# A Nanobody on a Pilus Assembly Protein, One Mutation at a Time

A cysteine held between two aspartates marks one edge of this binding site, on a loop where acidic charge crowds around a small side chain. The target is a pilus assembly FimT family protein from Photobacterium leiognathi, and the binder is a nanobody. Every structure and every ranking here is computed, not measured, so whether any candidate really binds is unknown.

Target sequence: MAAPSFNNLFASNTMKRTSTELRGLIVAAKSEAVMRGTDVYLHTIGLTSTKTLTDNWCLIATTDATITDCDHSNVLYKVDGSQMTGLNIQRHDSYATIRIDKMNGQPDFNNSALPIDWITFEKESGKAPIYPL

Starting nanobody: QVQLQESGGGLVQAGGSLRLSCAASGITISGNDMAWYRQTPGKQRERIAIISESGNTLYVDSVKGRFTISRDDAKNTMYLQMNSLIPEDTAVYYCNLRVETPRKTYDFWGRGTQVTVSS

Structure prediction before any mutation:
Amino acid sequence: MAAPSFNNLFASNTMKRTSTELRGLIVAAKSEAVMRGTDVYLHTIGLTSTKTLTDNWCLIATTDATITDCDHSNVLYKVDGSQMTGLNIQRHDSYATIRIDKMNGQPDFNNSALPIDWITFEKESGKAPIYPL
Amino acid sequence: QVQLQESGGGLVQAGGSLRLSCAASGITISGNDMAWYRQTPGKQRERIAIISESGNTLYVDSVKGRFTISRDDAKNTMYLQMNSLIPEDTAVYYCNLRVETPRKTYDFWGRGTQVTVSS
């Protein structure tokens, strides 16, 4: 068994924080859907299927599907790309928006499962590791 | 003026087929995700099929294998081929175009086209 890679030891704090915040939002959204008894909508905004260096994106959770603005005051949760600068980031080509069903806390597509590669990112330039969700 | 115009709806017997079209004007569909939604009286509008800017597709389980979404960016048009129709497919079908910007997305909708499947 090889020793842990030195690349893993140098993963940026930004990448770890981004992964933690994205995962935390998803967990919170699933819990909110079941606890509130209402669907929760996850919207990626400002992301495409092409990995792009950008901080002008967000992931929001809302109970109102028409709220698709990173700066809207009435979102339940938000991860804002302006706090996660220096990332090359993309979303899965087919999953700009996911509805979390209120009955079971599961997404409405892909056999009721979030795709493992829904949002992926890496540090700008160099060989930073890719972080899938 | 952005406009999405659905066509191809109508009355069809169970087991039949229809092909819906959504023609866009005032905006190019190239580079944007599109979707078909449907709505029955008393229910929320549901998204049933998505086609991404690059042509990747997703379907809800109730239509998978029977419906096919496609796009022709040169004609600025999206399609929904509906085969093996059942009465439960009766609904108003809406075309959706999602436009991505850095901080906000915009959804454009067609007026809808009625599909009625008789038993």

Residues are numbered sequentially along each chain. The cysteine is the target's Cys70, between Asp69 and Asp71, with Asp80 on a nearby strand. In the starting model, the nanobody's Arg103, in CDR3, forms salt bridges with Asp71 and Asp80. Elsewhere on the target, Asp93 accepts hydrogen bonds from the CDR2 residues Ser52, Ser54 and Asn56, while the loop residue Phe109 offers an aromatic surface to Arg47, Ile50 and Leu58. The nanobody's Glu100, also in CDR3, reaches the backbone of the target's Gly46 and Leu47.

1. The first candidate carries Thr105 to Leu, in CDR3. Thr105 lies against the target's Ile45 and bonds to Thr68 through both its side chain and its backbone. The mutation ranks higher and joins the working design. Leu105 keeps the backbone bonds to Thr68 and now packs against His43, Ile45 and Thr68, although Asp33 of the nanobody loses its salt bridge with Arg91. The likely gain is greasy contact with Ile45, which a nonpolar side chain suits better.

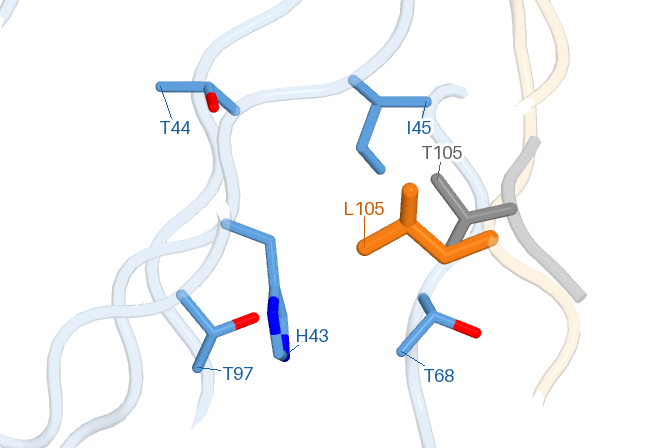
Thr105 to Leu beside the target's His43, Thr44, Ile45, Thr68 and Thr97, with the old side chain in gray, the new one in orange and the target in blue. The close-ups each come from a single predicted structure, whose polar contacts are dashed; the description keeps to bonds found in a majority of the models.

2. Next comes Asp33 to Arg, in CDR1. In the working design Asp33 sits near the target's Asp93, two like charges side by side. Even so, the candidate ranks lower, and Asp33 stays. Arg33 finds no lasting partner on the target, and Arg103 loses its hydrogen bond to the backbone of Trp57. Removing a like-charge clash seems not to be enough when the new side chain makes no contact of its own.

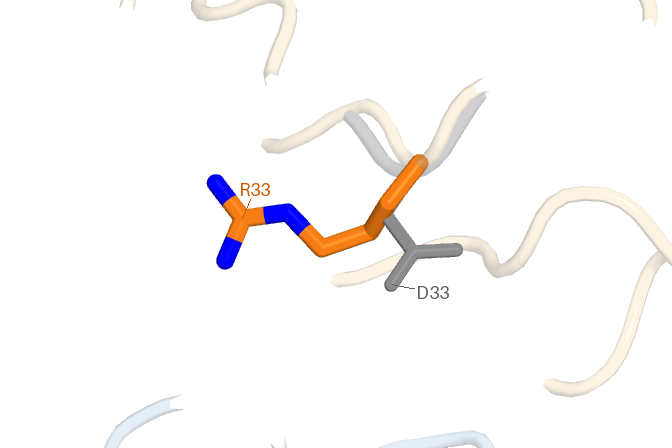
Asp33 to Arg in CDR1, with no target residue close enough to be drawn.

3. Leu58 to Asp changes a CDR2 residue that rests on the target's Tyr95 and Phe109. This candidate ranks higher, and Asp58 is carried forward. The new side chain still lies against both aromatics, but adds hydrogen bonds to Tyr95 and to the backbone of Asn110. Nearby, Ile50 gains contact with Ser94. The polar partners probably repay the lost greasy surface.

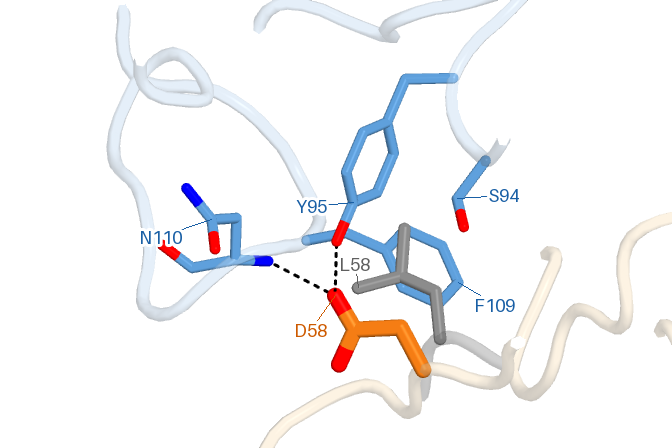
Leu58 to Asp beside the target's Ser94, Tyr95, Phe109 and Asn110.

4. Ser52 to Gln lengthens a CDR2 side chain that hydrogen-bonds to the target's Asp93 and nestles against it. The mutation is predicted to be very harmful, and Ser52 remains. The model gives no trustworthy placement for Gln52, so its contacts can't be read. A plausible reason is size: glutamine is also polar, but it needs more room than serine.

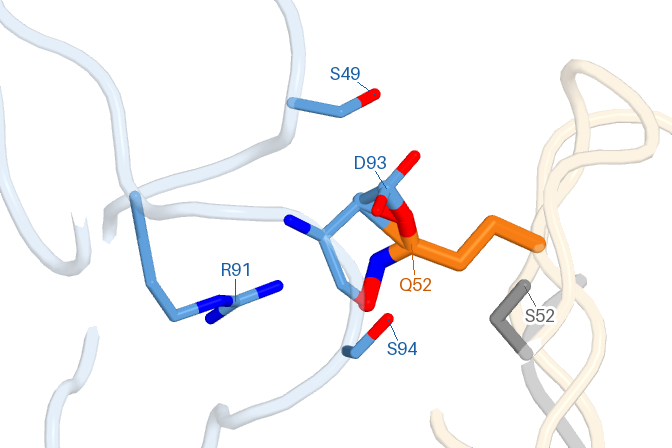
Ser52 to Gln near the target's Ser49, Arg91, Asp93 and Ser94.

5. Lys104 to Leu acts in CDR3, where Lys104 lies along the target's Asp69. The candidate falls far below the working design, which keeps its lysine. No reliable pose emerges for Leu104. Leucine has no positive charge to offer an acidic neighbor, which may account for much of the drop.

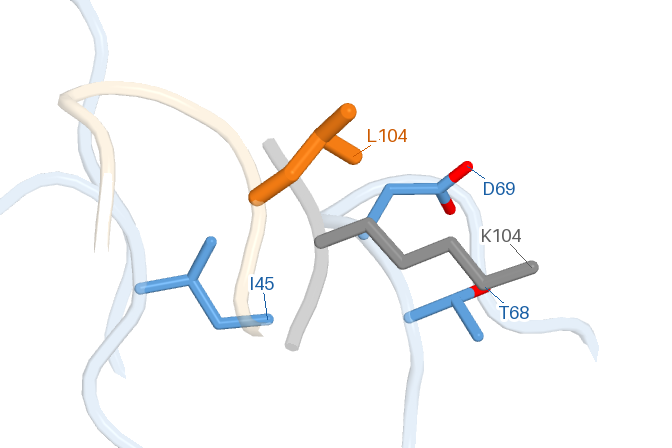
Lys104 to Leu near the target's Ile45, Thr68 and Asp69.

6. Arg103 to Trp replaces the arginine that bridges Asp71 and Asp80 on the target. Arg103 also packs on Cys70, pairs with it backbone to backbone, and hydrogen-bonds to the backbone of Trp57, all despite the like charge of Lys78 nearby. The swap ranks far lower and is dropped. Trp103 has no dependable modelled position. Losing the positive charge between two acids is the likeliest cause.

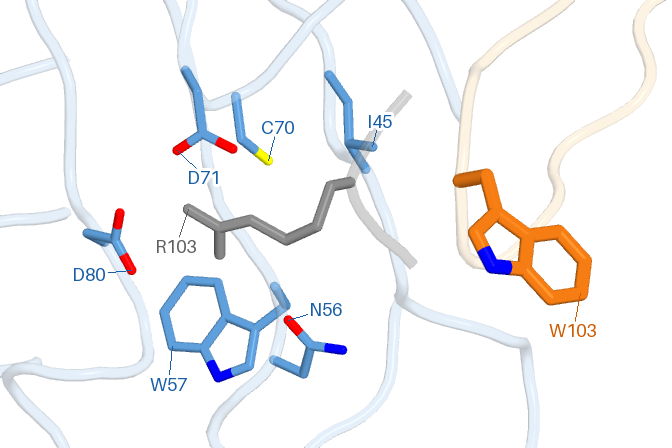
Arg103 to Trp, laid onto the earlier design's pose, near the target's Ile45, Asn56, Trp57, Cys70, Asp71 and Asp80.

7. Arg98 to Asn shortens a CDR3 side chain that hydrogen-bonds to the target's Thr97. It is predicted to be severely harmful, so Arg98 stays. Asn98 holds no steady contact, perhaps because it is too short to reach Thr97. The changes spread: Ile50 loses Phe109, Leu105 loses one of its backbone bonds to Thr68, and Glu53 ends up near the like-charged Asp93.

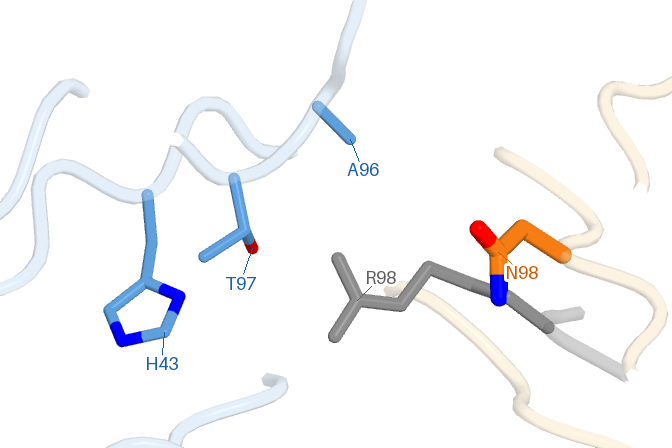
Arg98 to Asn near the target's His43, Ala96 and Thr97.

8. Asp58 to Asn returns to CDR2, where Asp58 bonds to Tyr95 and the backbone of Asn110 and packs on Tyr95 and Phe109. The candidate ranks lower, leaving Asp58 in place. Asn58 keeps Tyr95 and Phe109 but not the bond to Asn110, and Ile50 loses its contact with Tyr95. The missing bond is a reasonable suspect, though the neutral side chain also differs in charge.

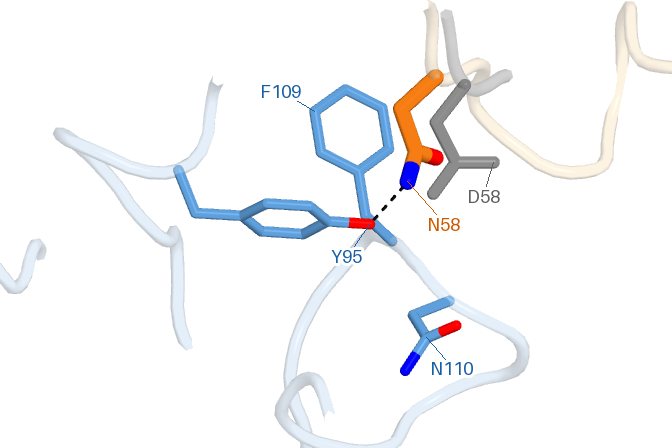
Asp58 to Asn beside the target's Tyr95, Phe109 and Asn110.

9. Two mutations arrive together: Asp33 to Arg and Arg98 to Gln. Asp33 makes only slight contact with the target's Arg91 and Asp93, while Arg98 hydrogen-bonds to Thr97. The pair ranks higher, and both changes enter the working design. Arg33 now packs on Ala96, though it sits near the like-charged Arg91; Gln98 only grazes Ala96 and Thr97. These contacts don't clearly explain the gain. Asp33 to Arg ranked lower alone in an earlier design, and Arg98 to Gln has not been isolated, so the credit belongs to the pair.

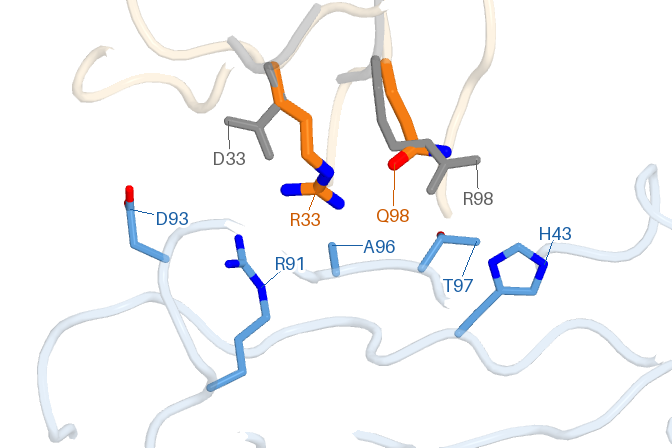
Asp33 to Arg with Arg98 to Gln, near the target's His43, Arg91, Asp93, Ala96 and Thr97.

10. Pro102 to Leu alters a CDR3 residue with light contacts to the target's Ile45, Gly46, Asn56, Trp57 and Cys70. The candidate ranks lower, and the proline is kept. Leu102 still brushes Ile45, Gly46 and Asn56, but no longer Trp57 or Cys70. Its bulkier, more flexible side chain may fit this spot less well.

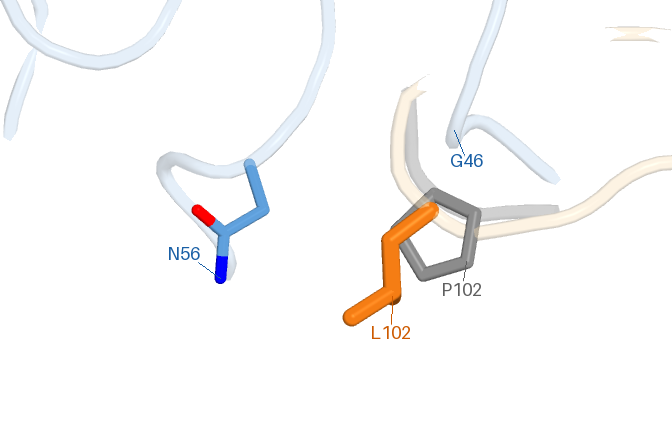
Pro102 to Leu near the target's Gly46 and Asn56.

11. Ile50 to Ser trims a CDR2 side chain packed against the target's Tyr95 and Phe109. This is predicted to be highly harmful, and the working design is unchanged. Ser50 grazes only Ser94. Arg47 loses its salt bridge with Asp108 and its packing on Phe109, and Asp58 loses its bond to the backbone of Asn110. New contacts from Arg33 and Thr101 don't make up for this. A small polar residue is probably a poor partner for two aromatics.

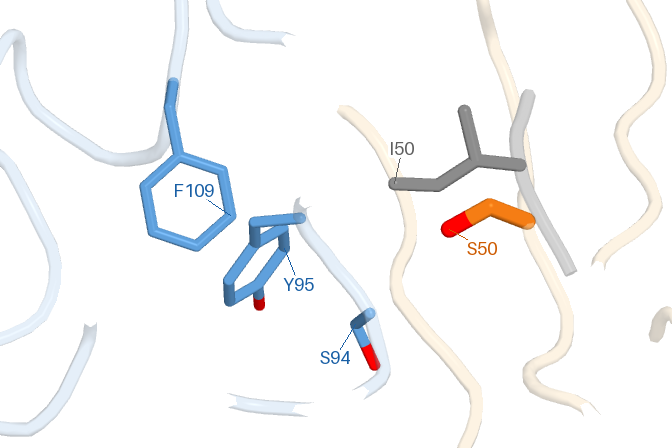
Ile50 to Ser beside the target's Ser94, Tyr95 and Phe109.

12. Asp58 to Leu puts the original leucine back, now alongside Arg33, Gln98 and Leu105. It would replace the aspartate that bonds to Tyr95 and the backbone of Asn110. The candidate ranks lower, so Asp58 stays. Leu58 packs on Ser94, Tyr95 and Phe109 but makes neither hydrogen bond, and Ile50 again loses Tyr95. Packing alone seems not to replace the polar contacts.

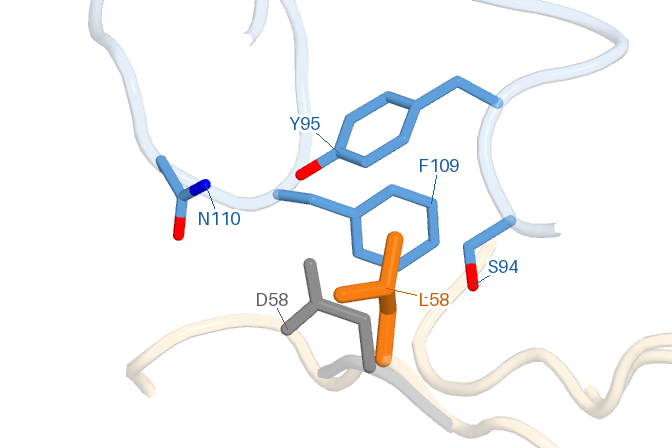
Asp58 to Leu beside the target's Ser94, Tyr95, Phe109 and Asn110.

13. Arg103 to Tyr tests another aromatic between the target's Asp71 and Asp80, where the arginine makes its two salt bridges. It ranks far lower, and Arg103 is retained. The model can't place Tyr103 with confidence. Tyrosine can hydrogen-bond, but it lacks the positive charge that these acids probably favor.

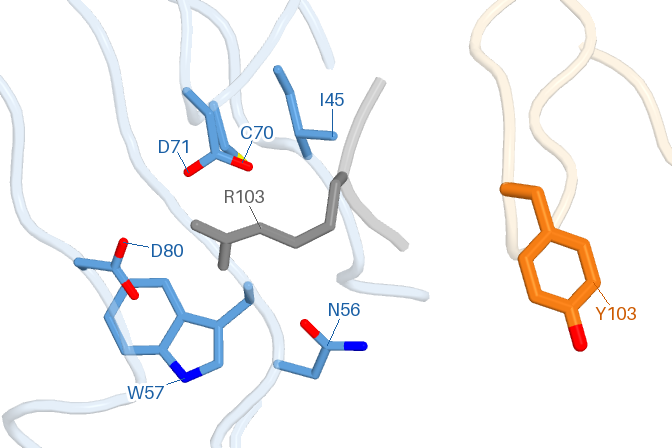
Arg103 to Tyr, laid onto the earlier design's pose, near the target's Ile45, Asn56, Trp57, Cys70, Asp71 and Asp80.

14. Glu53 to His and Ser54 to Lys change neighboring CDR2 residues together. Glu53 sits near the like-charged Asp93 of the target, and Ser54 hydrogen-bonds to it. The pair is predicted to be harmless, ranking about level with the working design, which doesn't adopt it. His53 only skims Asp93, while Lys54 packs on it and bonds to Ser49. Better charge matching may be offset by the lost serine bond, but the two effects can't be separated.

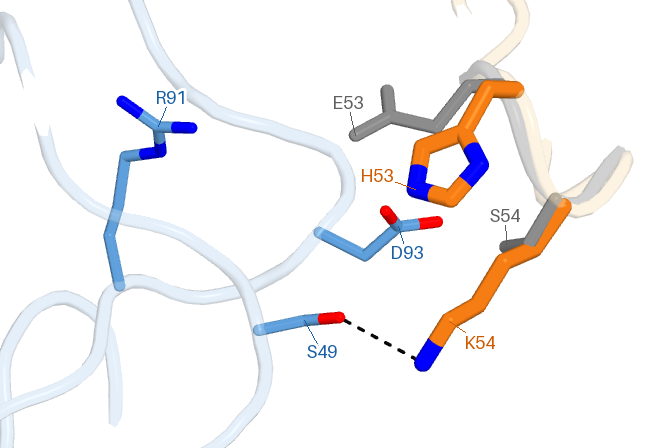
Glu53 to His with Ser54 to Lys, near the target's Ser49, Arg91 and Asp93.

15. Glu100 to Trp changes the CDR3 residue that packs on the target's Ile45, bonds to the backbone of Gly46 and Leu47, and forms a salt bridge with Arg91. The candidate ranks far lower, and Glu100 stays. Trp100 has no pose worth trusting. It is bulky and uncharged, so it can't replace the salt bridge.

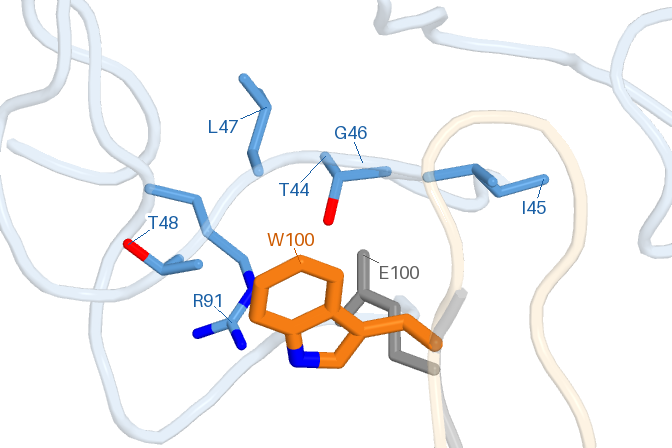
Glu100 to Trp near the target's Thr44, Ile45, Gly46, Leu47, Thr48 and Arg91.

16. Pro102 to Phe brings an aromatic ring to the spot where proline lightly touches Ile45, Gly46, Asn56, Trp57 and Cys70. The mutation is predicted to be very harmful and is not adopted. Phe102 packs on Asn56, but Glu100 loses both its bond to the backbone of Leu47 and its salt bridge with Arg91. The larger ring may disturb its neighbor.

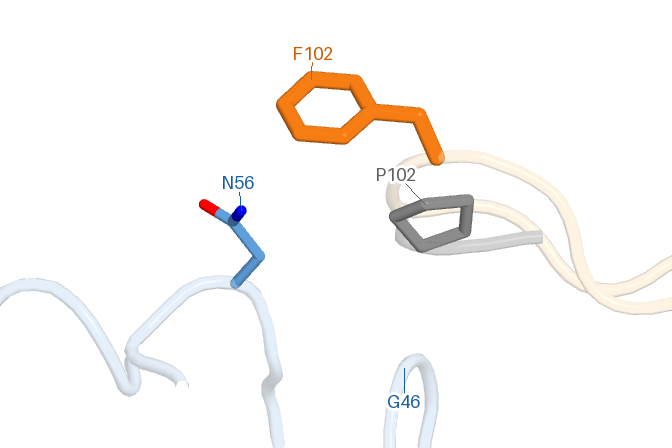
Pro102 to Phe near the target's Gly46 and Asn56.

The best design overall is the one set by the ninth candidate, with Arg33, Asp58, Gln98 and Leu105. It ranks far above the starting nanobody, and its predicted interface is confident.

Final nanobody: QVQLQESGGGLVQAGGSLRLSCAASGITISGNRMAWYRQTPGKQRERIAIISESGNTDYVDSVKGRFTISRDDAKNTMYLQMNSLIPEDTAVYYCNLQVETPRKLYDFWGRGTQVTVSS

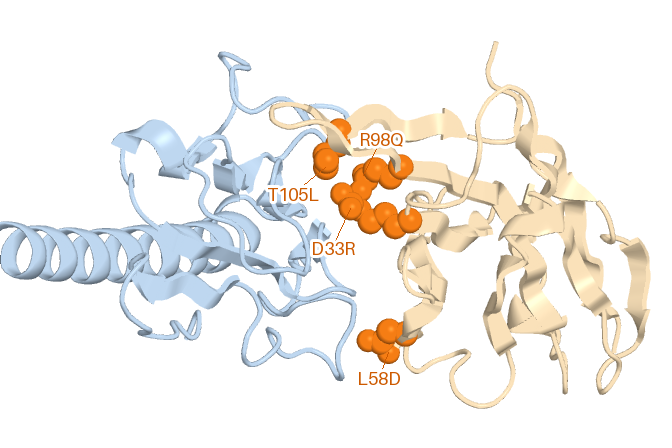
The whole final complex, with the target in pale blue, the binder in pale orange and the side chains that differ from the start as orange spheres.

What does this target want from a binder? The predictions favor a positive charge at position 103, facing Asp71 and Asp80; both aromatic replacements rank far lower. They favor lysine over leucine at 104, beside Asp69, and glutamate over tryptophan at 100, where it can meet Arg91 and the backbone of Gly46 and Leu47.

Around Tyr95 and Phe109, the predictions favor a greasy residue at 50 and aspartate at 58, ahead of both asparagine and leucine. Leucine at 105 suits Ile45, while serine at 52 suits the space by Asp93 better than glutamine. Proline at 102 ranks above both larger residues tried.

Some lessons stay tentative. Arginine at 33 is favored only together with glutamine at 98, and asparagine at 98 does badly in the one design where it is tried. Positions 53 and 54 tolerate a joint change, which says little about either alone. The main things to avoid are losing charge opposite the target's charged residues, trimming the greasy contact at 50, and adding bulk at 102.